Researcher: The target is a DsrE family protein from Leifsonia: MNDVPGATSSSGVVVHLNDSDPAKHAAVLRNVSNLIDALEPETKIELVVHGPAISLLLPGSPHSETVRALQHRGLAVDACQNTLRGEHILPDRLIPDTVVVPSGIAHLVIRQREGWAYLHP

The starting binder is a nanobody: EVQLVESGGRLVRTGGSLRLSCAASGSTSIIDFMGWFRQAPGKEREVVALIKVASGPEWHADFVKGRFTISRDNAKNTVYLQMNSLKPEDTAVYYCAALDKFSMFMYWGQGTQVTVSS

The two are predicted to dock like this:
């Protein structure tokens, strides 16, 4: 067996978004863009969206194309399955390449236990 | 407000080359990124290439890697898309886009048609 898989040197950043306000969406997306610019290119960055924030990932969001542009620059977007179920949103209504995680809150904990940095801007 | 004007789209033959231009005007100091998206008939709009206007990091979609190159002239607030080795599947309306660094909204041009004939 080579080096231990998952060494903390490959850890990422998990960014928490749980607000419906488009101005908050803009601020958090700007923070993500700054992280991409400032951190090592291989750094994993995940935006975890749950609760009222799910509106960011729907077709009517004023920032949907901005999220798409950031995804092409390496951002991973995670949507909370419990939120989707509770809001009766089918995953195929979300912007493309969104990952559905069983629980947004649990995912934040799991990433932190894996050594990822946690940001709630 | 930011205004974007694309130019350079036209009919070209397979294997040909084409250069698109996009000039930005108005409140251009707020622009973080400029880039190109395209939309073929019946398809969703997709990212082609992006460039950070102040510092220059570039990104190109995998489907155009090695064939298309984005570049900029910051003195003229203009970005270019050099398109080489064109294929019929590159036929689309090409849109210039600019990202407002404060609002995180995208500004869009009206689009320029690129048609690649066999």

How does it sit?

Modeller: All the structures and binding outcomes here are computed, not measured. Numbering runs sequentially along each chain. The nanobody covers a mostly helical patch. In CDR3, Met104 nestles among target Ala26, Leu29, Arg30 and Thr66, while Phe105 lies against target Pro62 and His63. CDR1 and CDR2 meet the target around Ala69, His72 and Arg73, and binder Lys52 forms a salt bridge with target Asp37.

Researcher: Besides that packing, binder Met104 hydrogen-bonds through its backbone to target Thr66. Is binding gained or reduced with M104F?

Modeller: Reduced, in the prediction. The mutant has no reliable placement, so its contacts are unknown. A rigid ring may fit poorly where the flexible methionine lies.

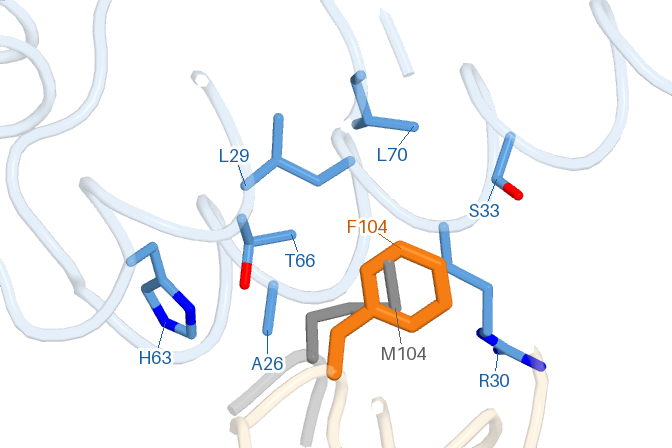
M104F, with the old side chain gray, the new one orange, and target residues including Ala26, Leu29, Arg30 and Thr66 blue. Here and below, any dashes link polar atoms that lie close in one sampled model; the text follows the consensus of the predictions, so the two can differ.

Researcher: Leu99, also in CDR3, rests against target Thr66. Is L99D deleterious to binding?

Modeller: Yes, it is predicted to be severely deleterious, and no dependable pose emerges. Burying a carboxylate in place of leucine probably costs too much in lost hydration.

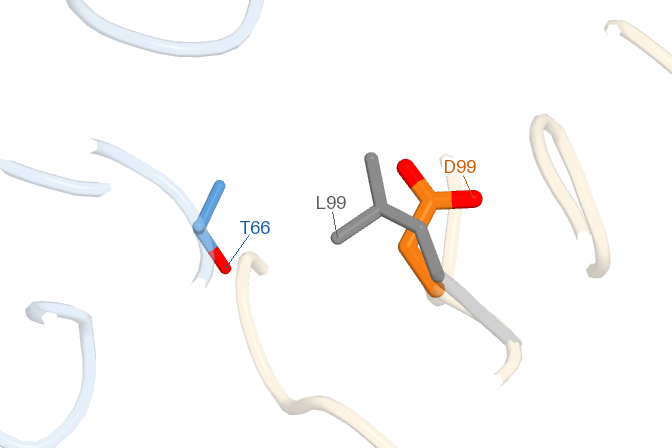
L99D laid onto the earlier design's pose, beside target Thr66.

Researcher: Pro57 in CDR2 has no consistent contact with the target. Estimate whether P57R improves, impairs or maintains binding.

Modeller: It likely improves predicted binding, and this mutant becomes the working design. Arg57 grazes target Ile36 and Pro41, while binder Phe33 shifts from target Arg73 to Ala69. Longer reach or a freer backbone could help, though such light contacts don't settle the cause.

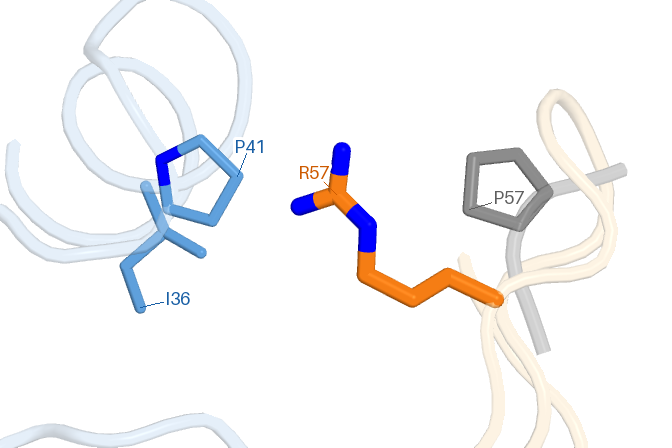
P57R with target Ile36 and Pro41.

Researcher: Asp32 in CDR1 lightly touches target Ser33 and Arg73. Is binding gained or reduced with D32L?

Modeller: Modelled binding is reduced. Leu32 keeps only the faint touch on Ser33, although binder Phe33 now meets target Arg73 and binder Met106 meets target Glu65. Losing a negative charge near Arg73 may outweigh that packing.

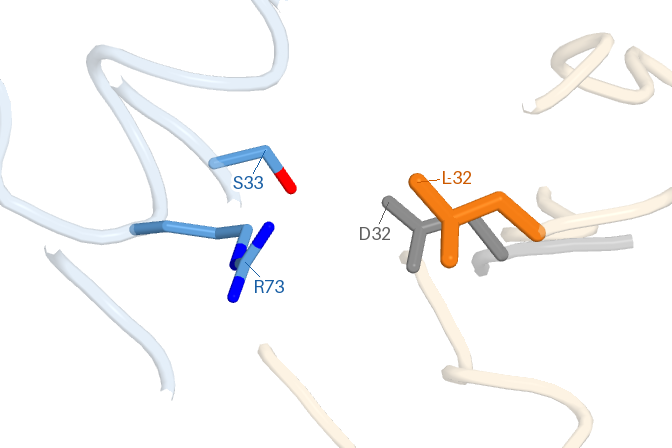
D32L with target Ser33 and Arg73.

Researcher: Lys52 in CDR2 pairs with target Asp37 but also lies near the positive target Arg73. Is K52R deleterious?

Modeller: Yes, according to the prediction. Arg52 keeps the salt bridge, packs against Asp37 and adds hydrogen bonds to target Ser33, so the contacts don't explain the loss. The bulkier cation may be harder to accommodate beside Arg73.

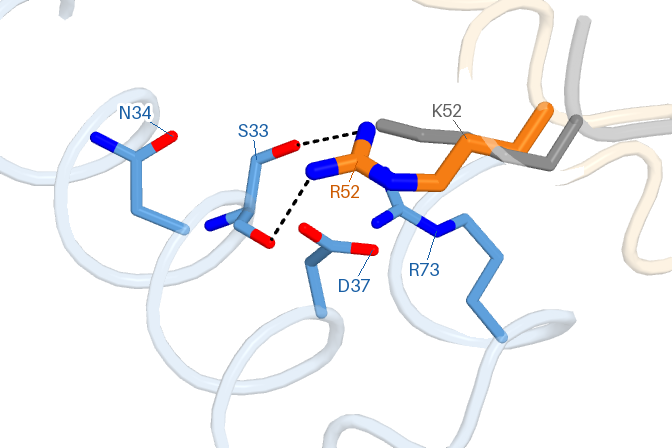
K52R with target Ser33, Asn34, Asp37 and Arg73.

Researcher: Leu50 in CDR2 lies against target Ala69 and Arg73. Would L50F improve, impair or maintain binding?

Modeller: It is expected to maintain it, and the working design keeps leucine. The ring holds both contacts and adds target His72, while binder Met106 meets target Glu65. There seems to be room for a larger hydrophobe, but little reward.

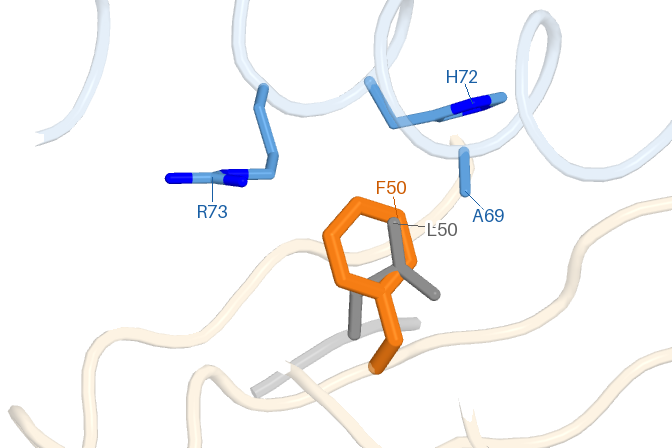
L50F with target Ala69, His72 and Arg73.

Researcher: Back to binder Leu99, which leans on target Thr66. Is binding gained or reduced with L99K?

Modeller: Greatly reduced, as computed, with no trustworthy pose. Since both charges fare badly here, the position probably needs a nonpolar side chain to sit against the threonine.

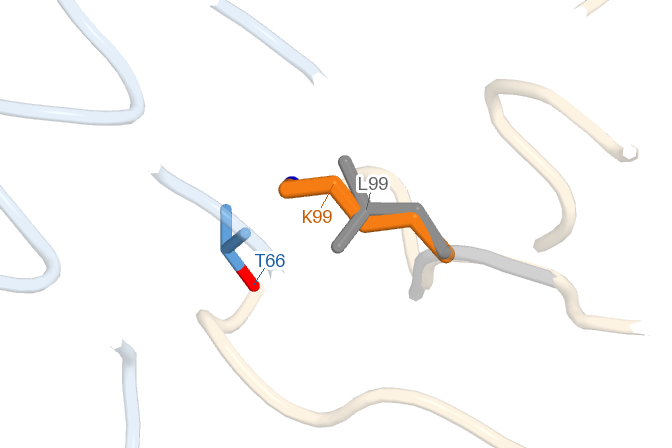
L99K laid onto the earlier design's pose, beside target Thr66.

Researcher: L50D puts an acid where binder Leu50 covers target Ala69 and Arg73. Is that deleterious?

Modeller: Yes, predicted binding falls. Asp50 loses Ala69 and only brushes Arg73. With phenylalanine tolerated, this suggests that nonpolar coverage matters more here than an opposite charge. An arginine offers a hydrocarbon stem to pack against as well as a charged tip.

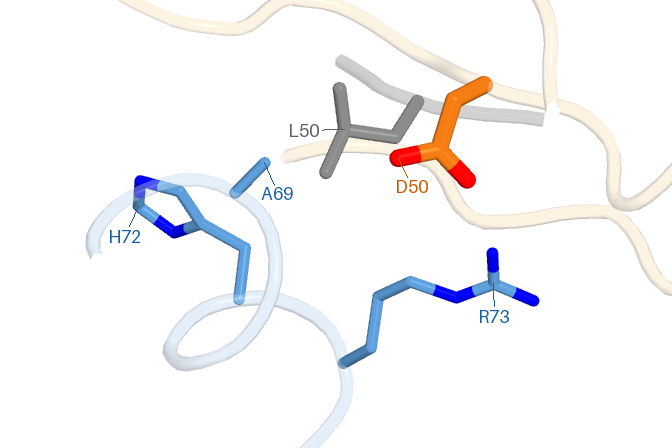
L50D with target Ala69, His72 and Arg73.

Researcher: Met106 in CDR3 just skims target Glu65 and Thr66. What is your estimate for M106F?

Modeller: It likely improves modelled binding, and it joins P57R in the working design. Phe106 packs against target Glu65, Thr66 and Ala69, and binder Phe33 moves from Ala69 back to target Arg73. The broad ring plausibly covers this stretch of helix more fully than methionine does.

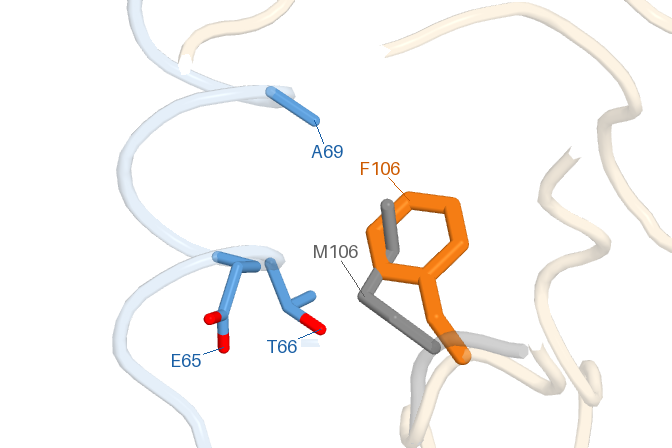
M106F with target Glu65, Thr66 and Ala69.

Researcher: With that ring on target Glu65, Thr66 and Ala69, is binding gained or reduced by F106S?

Modeller: Sharply reduced in the prediction, and the mutant cannot be placed with confidence. A small polar serine presumably leaves bare the surface that methionine skims and phenylalanine covers.

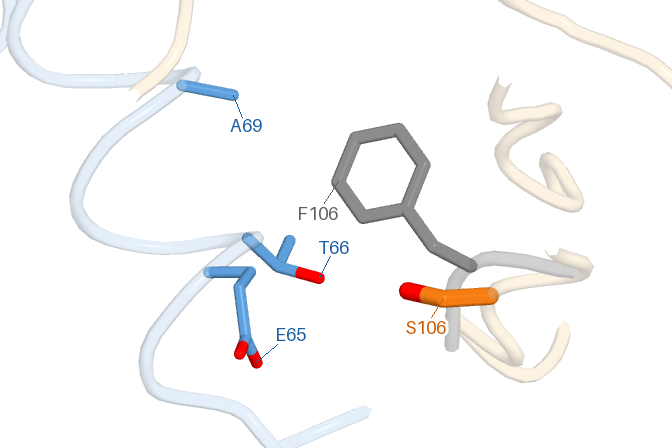
F106S laid onto the earlier design's pose, with target Glu65, Thr66 and Ala69.

Researcher: Ser103 in CDR3 makes a backbone hydrogen bond to target His63. Is S103R deleterious?

Modeller: Yes, the computed loss is large, and there is no firm pose to inspect. Even where the backbone makes the contact, a long charged side chain might crowd the loop or alter its shape.

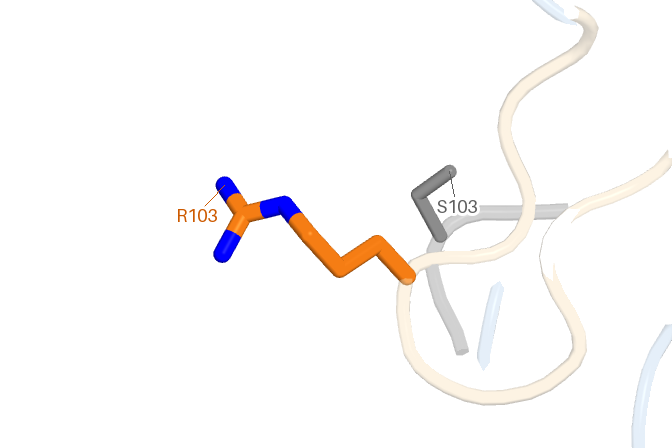
S103R laid onto the earlier design's pose, with no target residue near enough to draw.

Researcher: Binder Lys52 still has its salt bridge to target Asp37. Does K52Q improve, impair or maintain binding?

Modeller: It likely maintains predicted binding, so lysine stays. Gln52 hydrogen-bonds to Asp37 instead. A neutral donor seems sufficient, perhaps because giving up the salt bridge also removes a positive charge from the vicinity of target Arg73.

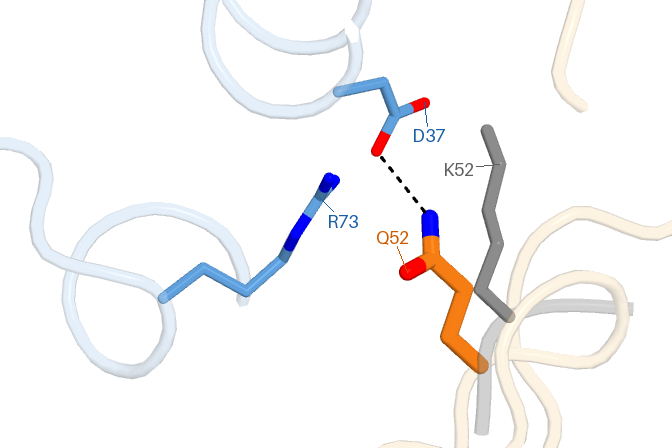
K52Q with target Asp37 and Arg73.

Researcher: Phe102 in CDR3 hydrogen-bonds through its backbone to target Arg30. Is binding gained or reduced with F102S?

Modeller: Neither; it is modelled as about the same. Ser102 keeps the backbone bond, suggesting that the ring contributes little to the interface.

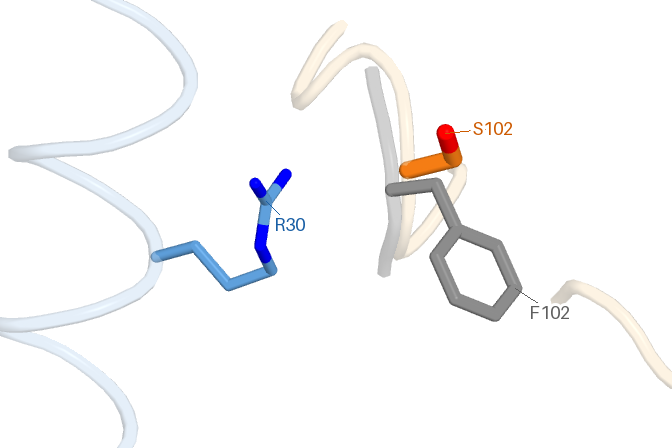
F102S with target Arg30.

Researcher: Is F102Y deleterious, at that same backbone link to target Arg30?

Modeller: No, it is predicted to be neutral. The bond persists with tyrosine too, so the main chain appears to do the work. The working design retains Phe102.

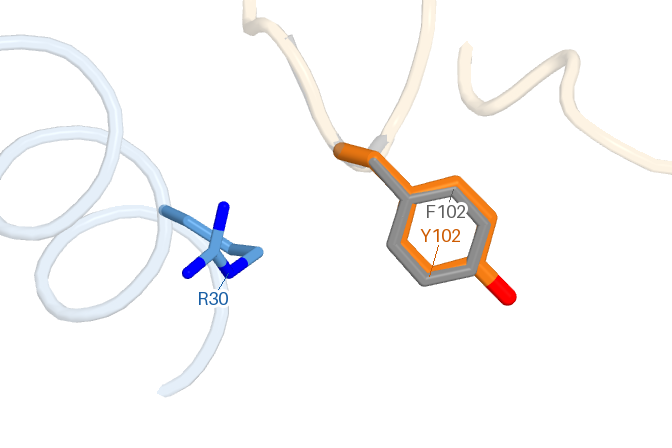
F102Y with target Arg30.

Researcher: Return to binder Ser103 and its backbone bond to target His63. How would you estimate S103N?

Modeller: Binding is expected to hold about level, and serine stays. Asn103 preserves the bond. A compact, neutral polar residue seems to suit this part of the loop in a way that arginine doesn't.

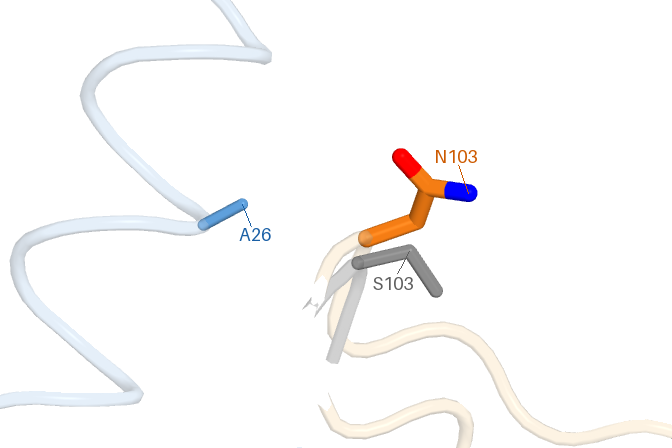
S103N with target Ala26.

Researcher: Lys101 in CDR3 makes only glancing contact with target Arg30 in the working design. Is binding gained or reduced with K101G?

Modeller: Neither; computed binding is essentially unchanged, and the change isn't kept. Glycine has the same faint contact, so the lysine side chain probably adds little.

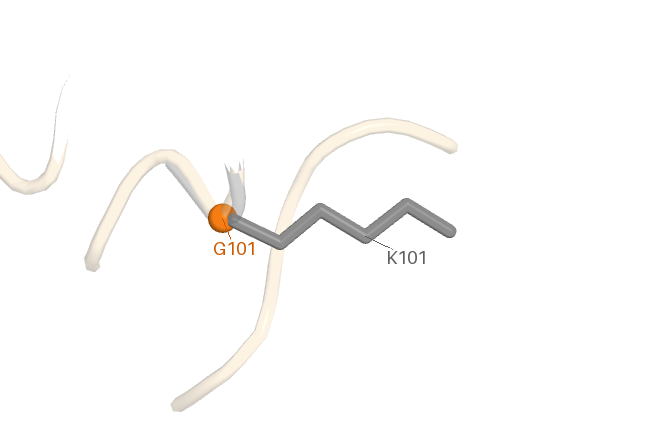
K101G, with no target residue near enough to draw.

Researcher: Binder Met104 sits among target Ala26, Leu29, Arg30 and Thr66. Is M104L deleterious?

Modeller: Yes, strongly so in the prediction. Leu104 retains Arg30 and Thr66, including the backbone bond, but loses Ala26 and Leu29. Leucine is similarly hydrophobic, yet shorter and branched, and apparently cannot reach as far into the site.

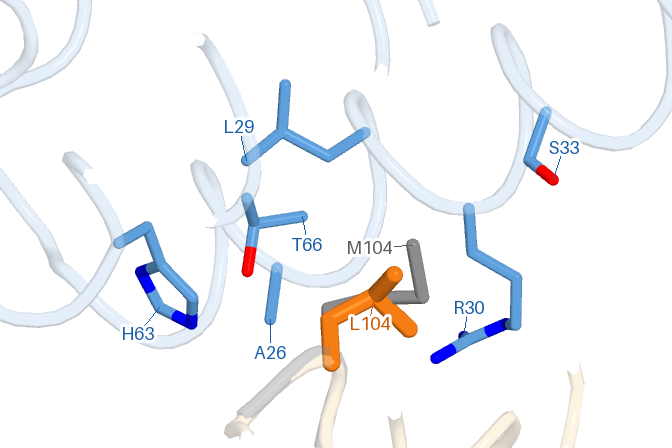
M104L with target residues including Ala26, Leu29, Arg30 and Thr66.

Researcher: Phe33 in CDR1 rests on target Arg73. Estimate whether F33L improves, impairs or maintains binding.

Modeller: It likely improves predicted binding by a wide margin, and it enters the working design. Leu33 still meets Arg73, and the gains appear in CDR2: Leu50 packs against target Arg73, Lys52 hydrogen-bonds to target Ser33, and Arg57 bonds to the backbone of target Ile36. The smaller side chain may let the neighbouring loop settle closer.

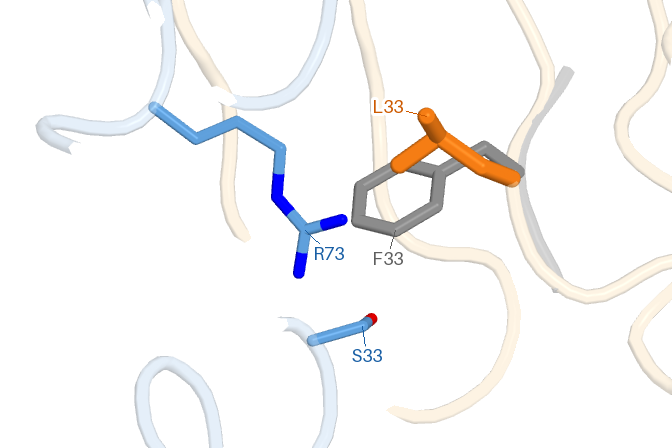
F33L with target Ser33 and Arg73.

Researcher: Binder Met104 still contacts target Ala26, Leu29, Arg30 and Thr66. Is binding gained or reduced with M104T?

Modeller: Reduced, as modelled, so methionine stays. Thr104 keeps Ala26, Arg30 and the backbone bond to Thr66, and adds a hydrogen bond to target His63, but no longer packs against Leu29 or Thr66. Binder Trp59 picks up target His72, while the bonds from binder Lys52 to target Ser33 and binder Ser103 to target His63 disappear. Taken with phenylalanine and leucine, this suggests a site suited to a long, flexible, unbranched side chain.

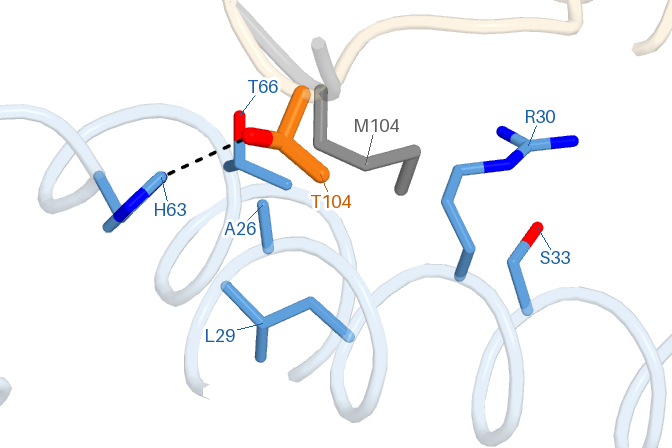
M104T with target residues including Ala26, Leu29, Arg30, His63 and Thr66.

Researcher: Which design comes out best overall?

Modeller: The one carrying F33L+P57R+M106F, which has a confidently modelled interface and is predicted to bind far better than the start: EVQLVESGGRLVRTGGSLRLSCAASGSTSIIDLMGWFRQAPGKEREVVALIKVASGREWHADFVKGRFTISRDNAKNTVYLQMNSLKPEDTAVYYCAALDKFSMFFYWGQGTQVTVSS

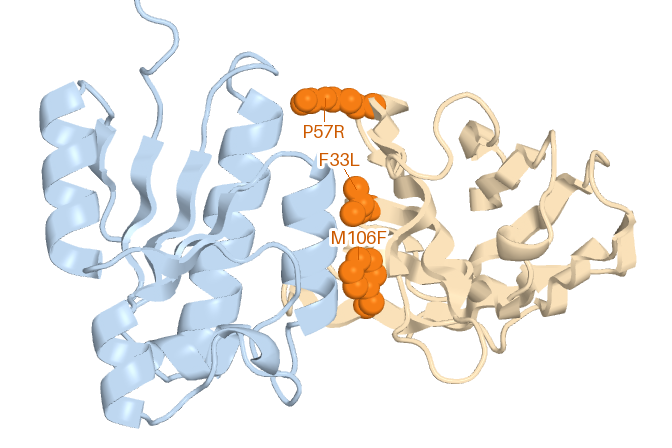
The whole final complex, with the target pale blue, the binder pale orange and the side chains that differ from the start as orange spheres.

Researcher: What does this target want from a binder?

Modeller: The predictions favor closely fitted nonpolar side chains in CDR3: Met104 reaching target Ala26 and Leu29, Leu99 near target Thr66, and Phe106 across target Glu65, Thr66 and Ala69. Binder position 103 does best compact and neutral, with its backbone bonded to target His63, whereas 101 and 102 tolerate the changes tried. Binder Phe105, Trp59 and framework residues Phe37, Val47 and Trp108 also line the interface, though no mutant tests them.

Around target Arg73, they favor leucine over phenylalanine at binder position 33, a hydrophobe at 50, and aspartate over leucine at 32. Lysine or glutamine at binder position 52 serves target Asp37, and arginine at 57 can reach the backbone of target Ile36.

On the binder, they argue against either charge at 99, aspartate at 50, arginine at 52 or 103, serine at 106, and a ring or branched side chain at 104.